The target was the small subunit of a bacterial NADH-dependent nitrite reductase. Its site combined several strands with the neighbouring loops, and the binder was a nanobody of 120 residues.

Target sequence: MSNWTKIVALNDIPKLGSRVVRSAKGEIAIFRTGDDRVFALHNACPHKGGPLSQGIVYGDKVACPLHGWKIGLADGNAEEPDEGHTACVAVKLEDGQVYLEL

Starting nanobody: QVQLVESGGGLVQAGGSLRLSCAASGSTSGILYMGWYRQAPGKQRELVAAINNYGFKIYGDFVKGRFTISRGNAKNTVYLQMNSLSVEDTAVYYCAADLELDPDIREIYWGQGTQVTVSS

The predicted pose of the binder on its target:
Amino acid sequence: MSNWTKIVALNDIPKLGSRVVRSAKGEIAIFRTGDDRVFALHNACPHKGGPLSQGIVYGDKVACPLHGWKIGLADGNAEEPDEGHTACVAVKLEDGQVYLEL
Amino acid sequence: QVQLVESGGGLVQAGGSLRLSCAASGSTSGILYMGWYRQAPGKQRELVAAINNYGFKIYGDFVKGRFTISRGNAKNTVYLQMNSLSVEDTAVYYCAADLELDPDIREIYWGQGTQVTVSS
Repeated sequence: MSNWTKIVALNDIPKLGSRVVRSAKGEIAIFRTGDDRVFALHNACPHKGGPLSQGIVYGDKVACPLHGWKIGLADGNAEEPDEGHTACVAVKLEDGQVYLEL
Repeated sequence: QVQLVESGGGLVQAGGSLRLSCAASGSTSGILYMGWYRQAPGKQRELVAAINNYGFKIYGDFVKGRFTISRGNAKNTVYLQMNSLSVEDTAVYYCAADLELDPDIREIYWGQGTQVTVSS
């Protein structure tokens, strides 16, 4: 059964920034792009577990703060030549509110 | 609060070079990255370059090796050396400081911007 949990208003997430939430699935980072798209990833870089929430958000990517691995926000995949994956969390934006499927 | 002051913009011919400077003041201890974004009229603000406290550097894909970010001896100053400039580099360049604020919130502070104009 899919349950959408209301988390936060879009305007409470900084543009080109992030907000971390704790859930039963662990720490989840919610990113807001410059054009107001939202994405959610588990808050650990696939390389050595650095918190993606501290990374630089640009375009549709976040650069890991420890070693600069570029992680796609939509798919959680490390950009080549790096290899790795961070789990995505389903997210939707409805009437200015961000929901996660937890 | 962090205040950011940019300098070094101006008019340059295509193929030329400019060096931008940015100094941060105020409550700078929480800064994770400092860097540069740019915005041309009608376009979204895009990352040019950023450098963290350990010297890791990130560049936007369009930079293609033409620009170099560096930090000054005082860690609150960053520089952007821009070489091989083209008309597509014309934009307002904003210094940015990326801070981790309240629990689990990251925010970017912006300077007022400095205009870079590349003439053909």

On the target, the site included strand residues L16 to V20, I56 to Y58, K61 and A63, and loop residues P14, K15, S53 to G55 and P65 to H67. Numbering is sequential along each chain, with no antibody scheme. All the structures and binding effects described here came from computational prediction, and none was measured. Each step made substitutions in the template, meaning the best design so far.

## Step 1: R106M

Under R106M, in CDR3, predicted affinity for the target held steady. Neither the starting nanobody nor this variant could be placed on the target with confidence, so there were no contacts to compare. The starting design remained the template.

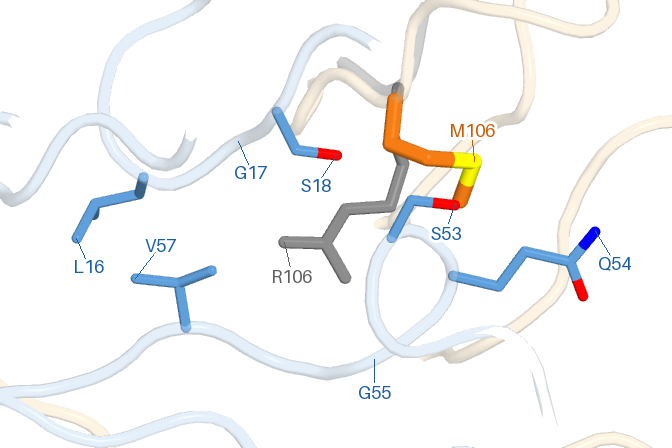
R106M is shown with the old side chain in gray, the new one in orange, and nearby target residues, including S18, S53 and Q54, in blue. These views use one predicted model apiece and draw its polar contacts as dashes; the text counts only contacts that most of the models share.

## Step 2: F56V

The F56V variant, altered in CDR2, was predicted to perform better than the template. The nanobody now took up a well-defined position, with its V56 resting against target H67. Valine may have fitted beside this target loop more easily than phenylalanine, although there was no reliable earlier structure to confirm that. F56V was carried forward.

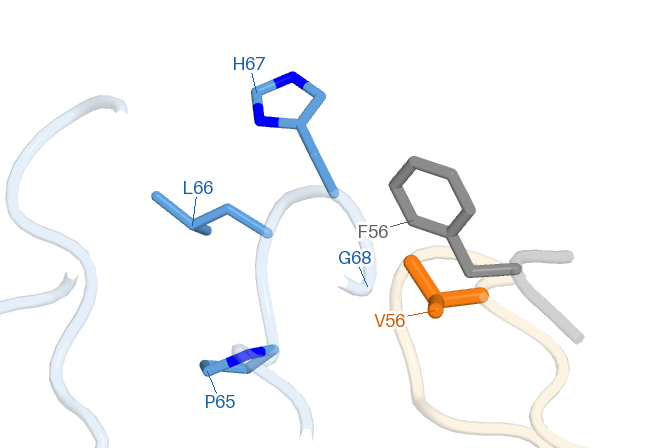
F56V is shown beside target P65, L66, H67 and G68.

## Step 3: Y33L, I58L and I108L

Y33L, I58L and I108L, one in each CDR, yielded a binder expected to grip about as firmly as the template. Like the residues they replaced, L33 lay against target I56, and L58 against target I56, Y58 and A63. L108 only grazed target L16, and binder L32 left target Q54, but CDR3 gained contacts with target P14, S18 and R19. Losses and gains may have cancelled, and the template stayed.

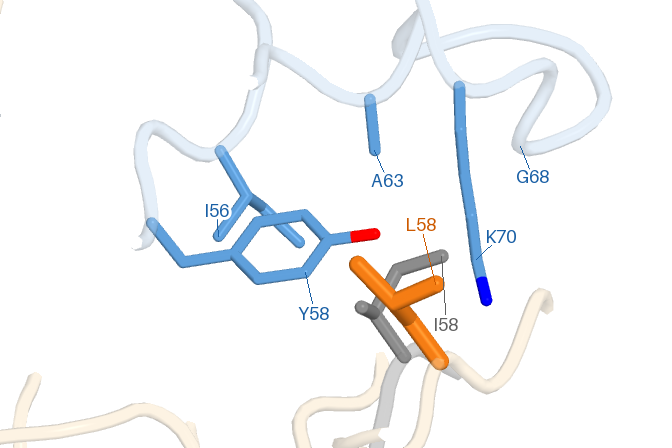
I58L is shown near target I56, Y58 and A63.

## Step 4: I108M

With I108M installed in CDR3, the nanobody was predicted to be an equivalent binder. Methionine covered target L16 as isoleucine had, suggesting that either nonpolar shape suited this leucine. The substitution was not kept.

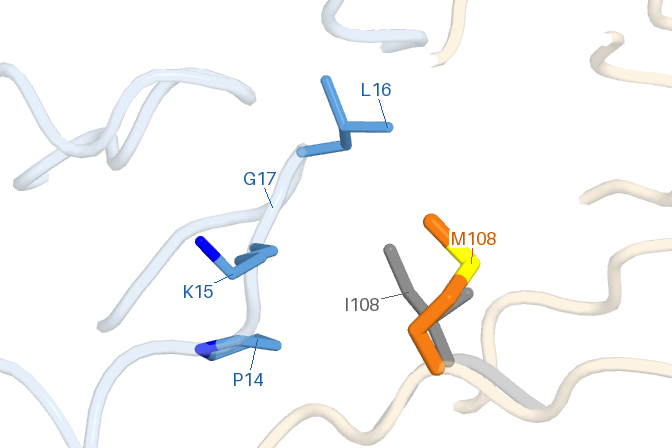
I108M is shown beside target P14, K15, L16 and G17.

## Step 5: N52S, I58V and R106T

Under N52S, I58V and R106T, computed affinity was about level. In CDR2, serine preserved asparagine's hydrogen bond to the backbone of target P65, and valine kept isoleucine's packing partners, so both smaller residues apparently did the same jobs. In CDR3, T106 lost the hydrogen bond to target S53, while I105 settled against target R19. The template was unchanged.

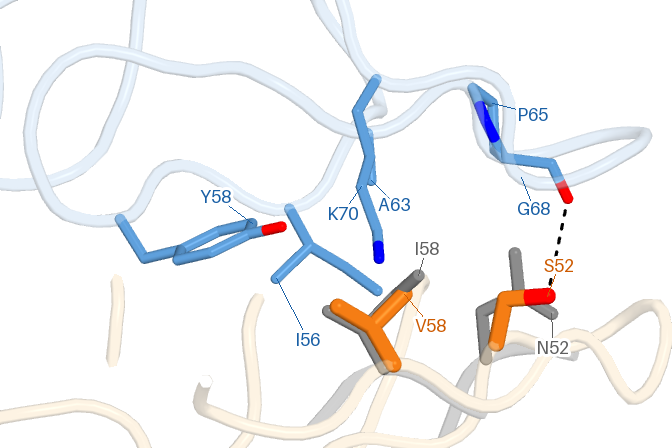
I58V and N52S are shown near target I56, Y58, A63 and P65.

## Step 6: A50S

The A50S variant performed worse than the template in the prediction and was dropped. Both alanine and serine at this CDR2 position sat against target I56, so the contacts alone did not explain the loss. A plausible reason was the cost of taking a hydroxyl out of water and placing it against a nonpolar side chain.

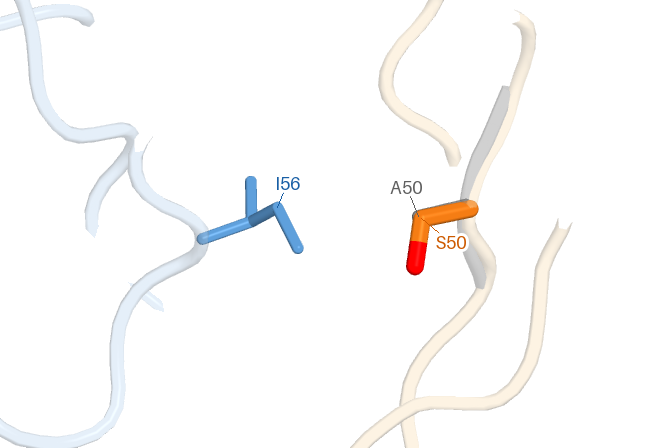
A50S is shown next to target I56.

## Step 7: Y33D, D98E and D104E

Y33D, D98E and D104E yielded a binder predicted to grip far less firmly, and it was discarded. In the template, binder Y33 had covered target I56, D98 had brushed target G55, and D104 had formed a salt bridge with target R22. The variant had no reliable placement. Putting a charge beside hydrophobic target I56 was a likely cause, but Y33D was not tested alone.

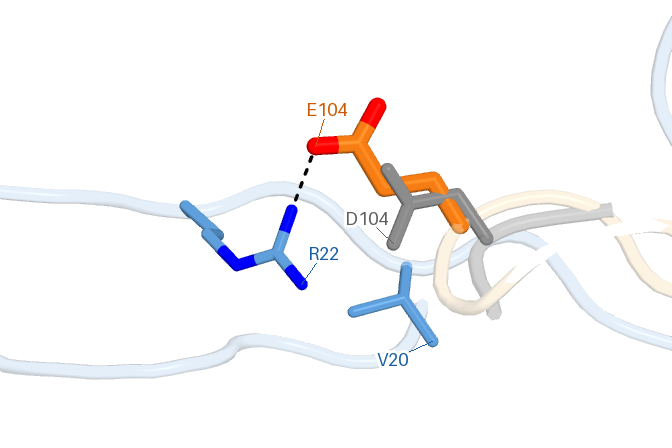
D104E is shown with target V20 and R22.

## Step 8: I58V, D104E and R106N

With I58V, D104E and R106N installed, the modelled binder was equivalent to the template, which was retained. V58 kept target I56 and Y58 but lost target A63. In CDR3, the links to target R22 and S53 gave way to backbone hydrogen bonds, from E104 to target V20 and from N106 to target S18. Such bonds are how neighbouring strands pair, but here the rearrangement brought no net gain.

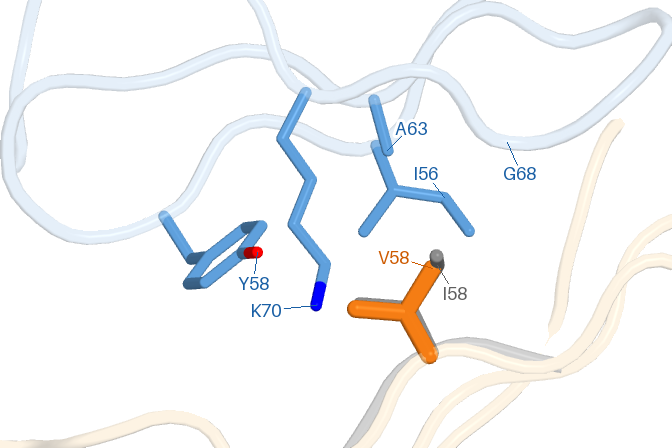
I58V is shown facing target I56, Y58 and A63.

## Step 9: V56I, D104E and R106N

Under V56I, D104E and R106N, predicted affinity hardly moved. The binder's new isoleucine reached target L66 as well as H67, and CDR3 made the same backbone bonds as in step 8. Meanwhile, framework Q44 and L47 lost touch with target D35 and I56 respectively, perhaps offsetting the additions. None of the substitutions was kept.

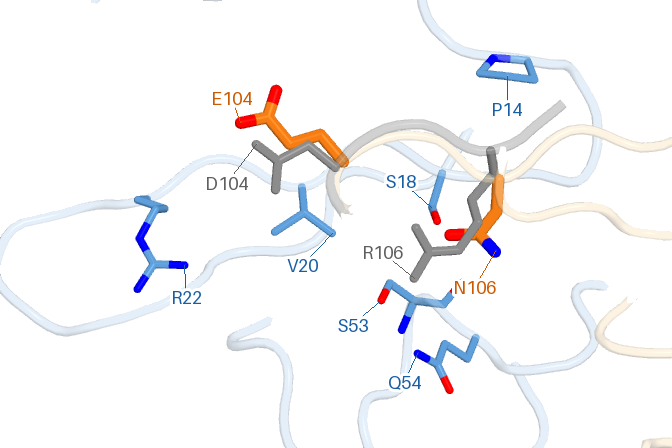
R106N and D104E are shown near target S18, V20, R22 and S53.

## Step 10: L32N

The L32N variant was computed to perform on par with the template. Leucine in CDR1 had leaned on target Q54, whereas asparagine scarcely reached it, suggesting that this contact contributed little. Leucine stayed.

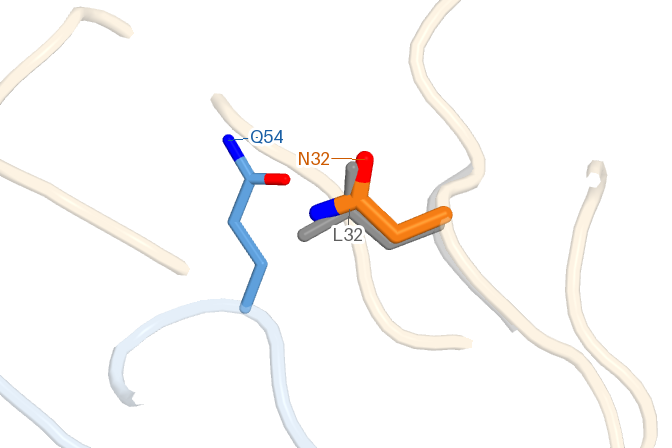
L32N is shown beside target Q54.

## Step 11: Y33L, D104N and I105A

Y33L, D104N and I105A yielded a binder expected to grip less firmly, and its position on the target became uncertain. D104N removed the charge that had paired with target R22, and I105A shortened a side chain lying near target R19. Because Y33L had been tolerated against target I56 in step 3, suspicion fell on the CDR3 pair or on the combination. All three were dropped.

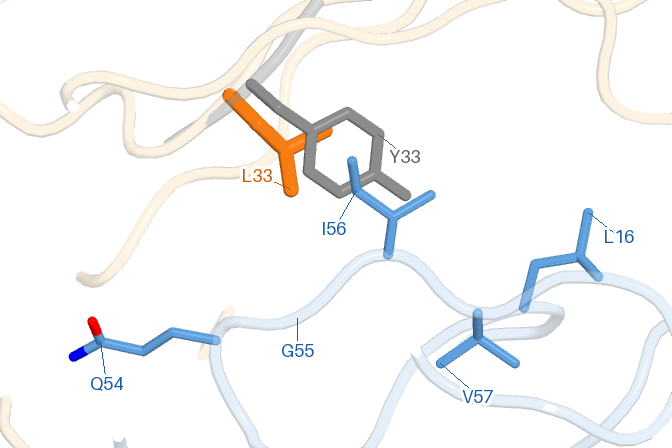
Y33L is shown near target L16 and Q54 to V57.

## Step 12: I58W

With I58W installed in CDR2, the nanobody was predicted to be a far inferior binder and could no longer be placed reliably. Isoleucine had nestled among target I56, Y58 and A63, where leucine and valine had also been tolerated. Tryptophan's rigid double ring was probably too large for that space. The template stood.

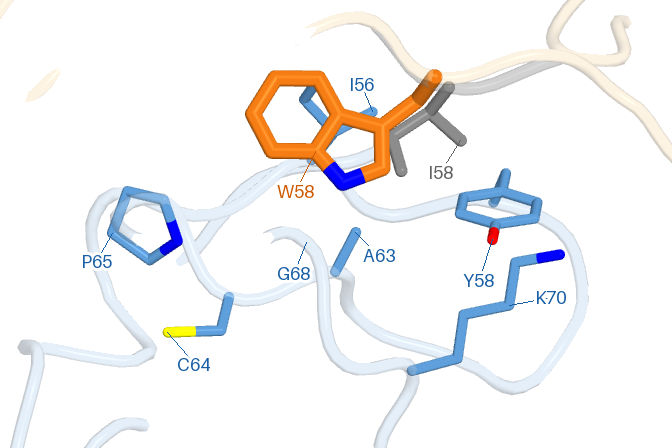
I58W is shown with surrounding target residues, including I56, Y58 and A63.

## Step 13: Y33M, N52Q and V56W

Under Y33M, N52Q and V56W, modelled affinity held steady, so the template stayed. M33 still lay against target I56. Q52 lost the hydrogen bond to the backbone of target P65, but W56 supplied one and spread beyond target H67 onto target I56, A63, P65 and G68. Binder A50 and I58 came away from target I56. Position 56 thus seemed to have room for bulk in this combination, though new contacts came with the loss of old ones.

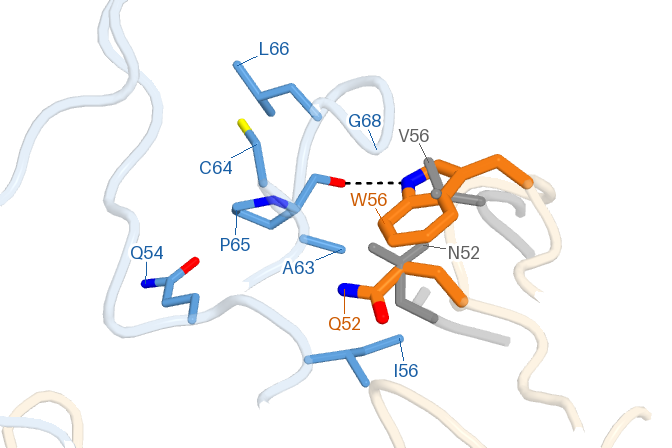
V56W and N52Q are shown near target Q54, I56, A63 and P65.

## Step 14: L32H

The L32H variant was predicted to perform on par with the template and was not kept. Histidine gave up leucine's contact with target Q54 and found no lasting partner, while CDR3 gained contacts with target P14, S18 and R19. As in step 10, binder position 32 appeared to matter little.

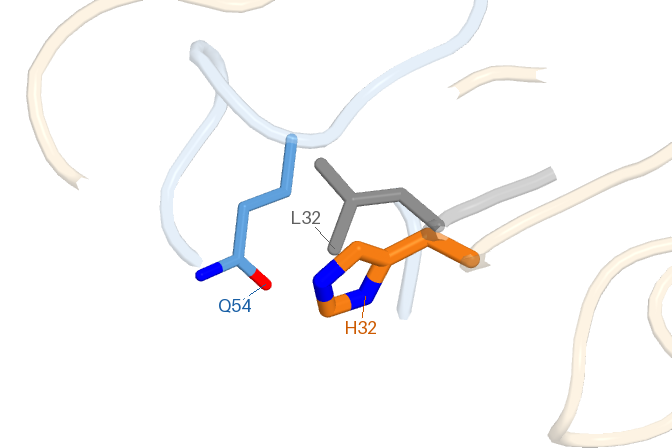
L32H is shown with target Q54.

## Step 15: G30S

G30S, in CDR1, yielded a binder computed to grip about as firmly as before. Neither glycine nor serine engaged the target consistently, which probably explained the indifference. Framework D61 came near the like-charged target E79 without an evident penalty. Glycine was retained.

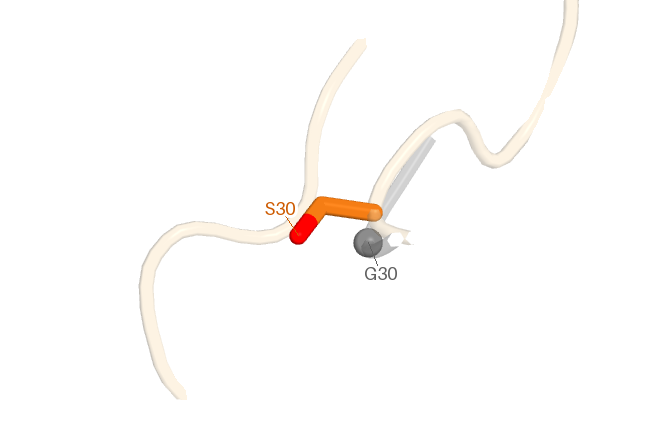
G30S is shown with no target residue close enough to be drawn.

## Step 16: R106V

With R106V installed, the nanobody was predicted to be a superior binder, and it became the template. Arginine's hydrogen bond to target S53 was replaced by backbone pairing with target S18. Binder I105 settled against target P14 and R19, and binder E107 against target P14, while framework Q44 left target D35.

Similar contacts had appeared with asparagine in steps 8 and 9 without a gain, so they were not the whole explanation. Valine may have helped by being both nonpolar and inclined to an extended backbone. Threonine, similarly branched but polar, had brought no gain in the combination of step 5.

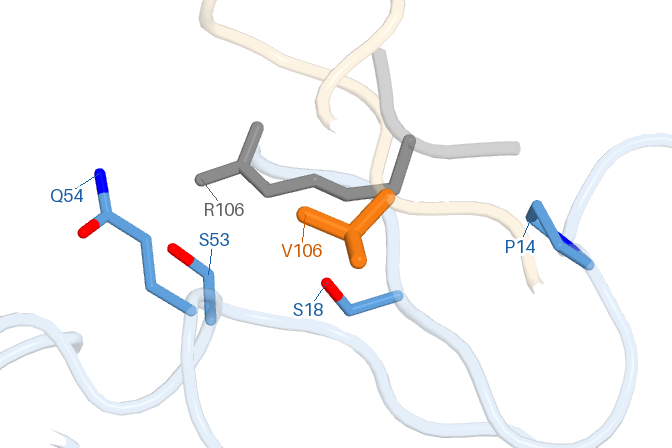
R106V is shown among target P14, S18, S53 and Q54.

## Step 17: D98S, D104E and I108P

Under D98S, D104E and I108P, all in CDR3, predicted affinity rose sharply. P108 pressed against target K15 and L16, which isoleucine had only skimmed in this template. E104 kept a backbone bond to target V20, while its salt bridge moved from target R22 to R19. S98 lost aspartate's faint contacts with target G55 and I56, and binder Y33 gained a hydrogen bond to the backbone of target V57.

Proline may have stiffened the loop in a suitable shape, and serine may have spared it a partly buried charge. No single substitution could be credited, and all three were carried forward.

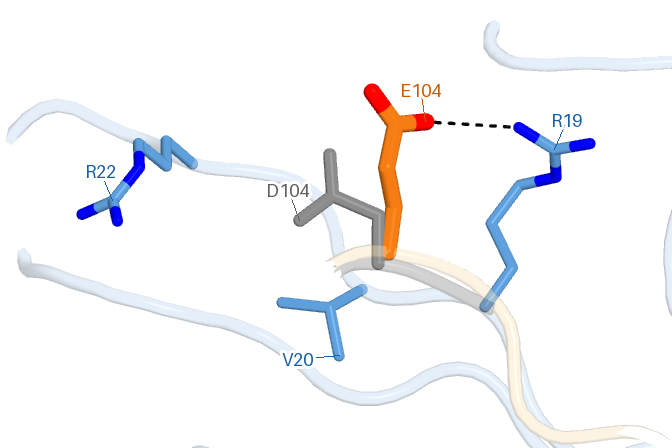
D104E is shown beside target R19, V20 and R22.

## Step 18: E100T, V106E and P108Y

The variant with E100T, V106E and P108Y performed far worse than the template in the prediction and was discarded. T100 lost a glancing contact with target Q54. E106 still hydrogen-bonded to target S18, but no longer backbone to backbone, and Y108 lay over target P14, L16 and G17. The bond from binder Y33 to target V57 disappeared, as did the salt bridge to target R19. Together, the substitutions may have pulled CDR3 out of alignment, though their separate shares were unknown.

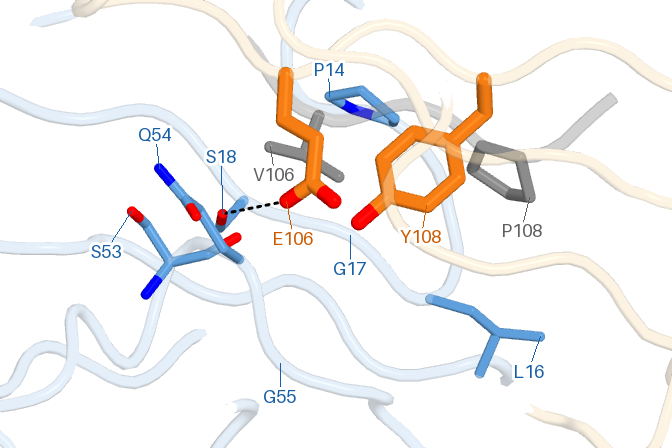
P108Y and V106E are shown near target P14, L16, G17, S18 and Q54.

## Step 19: I58V, E100L and E107K

I58V, E100L and E107K yielded a binder predicted to grip more firmly, and all were kept. Their own contacts did not explain the gain: V58 still met target I56, Y58 and A63, L100 grazed target Q54, and K107 rested on target P14. Elsewhere, framework L47 gained contact with target I56, and framework D61 formed a salt bridge with target K61. Binder E104 lost its bridge to target R19 but packed against target V20. The benefit may therefore have come from a small reseating of the nanobody.

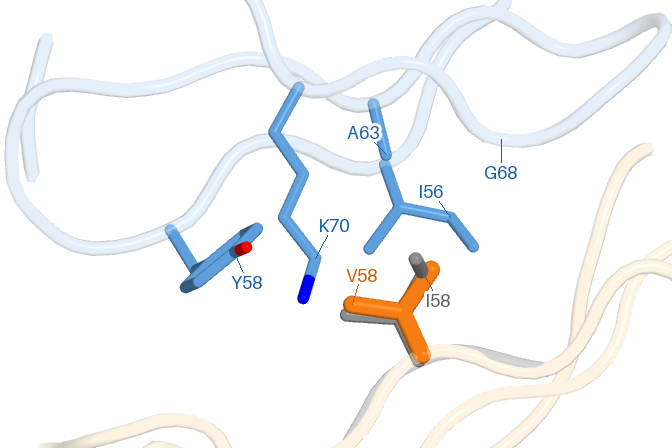
I58V is shown with target I56, Y58, A63, G68 and K70.

## The resulting design

The best design came from step 19 and was predicted to bind far better than the start, with a confidently modelled interface. It carried F56V, I58V, D98S, E100L, D104E, R106V, E107K and I108P.

Final nanobody: QVQLVESGGGLVQAGGSLRLSCAASGSTSGILYMGWYRQAPGKQRELVAAINNYGVKVYGDFVKGRFTISRGNAKNTVYLQMNSLSVEDTAVYYCAASLLLDPEIVKPYWGQGTQVTVSS

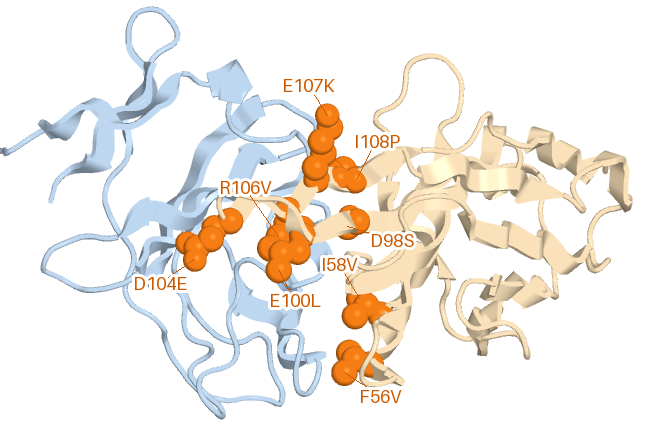
The whole final complex is shown with the target in pale blue, the binder in pale orange, and side chains that differ from the start as orange spheres.

The predictions favored nonpolar cover for target I56 and Y58, supplied by binder positions 33, 47, 50 and 58. That meant alanine at 50 and a modest aliphatic residue at 58. Tyrosine served at 33, where leucine and methionine were tolerated in some combinations. Beside target P65 to H67, they favored valine over phenylalanine at binder position 56, with a hydrogen bond to the backbone of target P65 usually coming from position 52.

In CDR3, they favored backbone pairing with target S18 and V20, with valine at 106 and, as parts of the best combination, an acidic residue at 104, isoleucine at 105 and proline at 108. Framework Y37 and W110 joined that proline around target L16, while binder positions 30 and 32 tolerated the changes tried.

The predictions argued against serine at binder position 50 and tryptophan at 58. Less certainly, because these substitutions came in groups, they also argued against an acidic residue at 33 or 106, tyrosine in place of proline at 108, and removing the charge at 104 while shortening 105.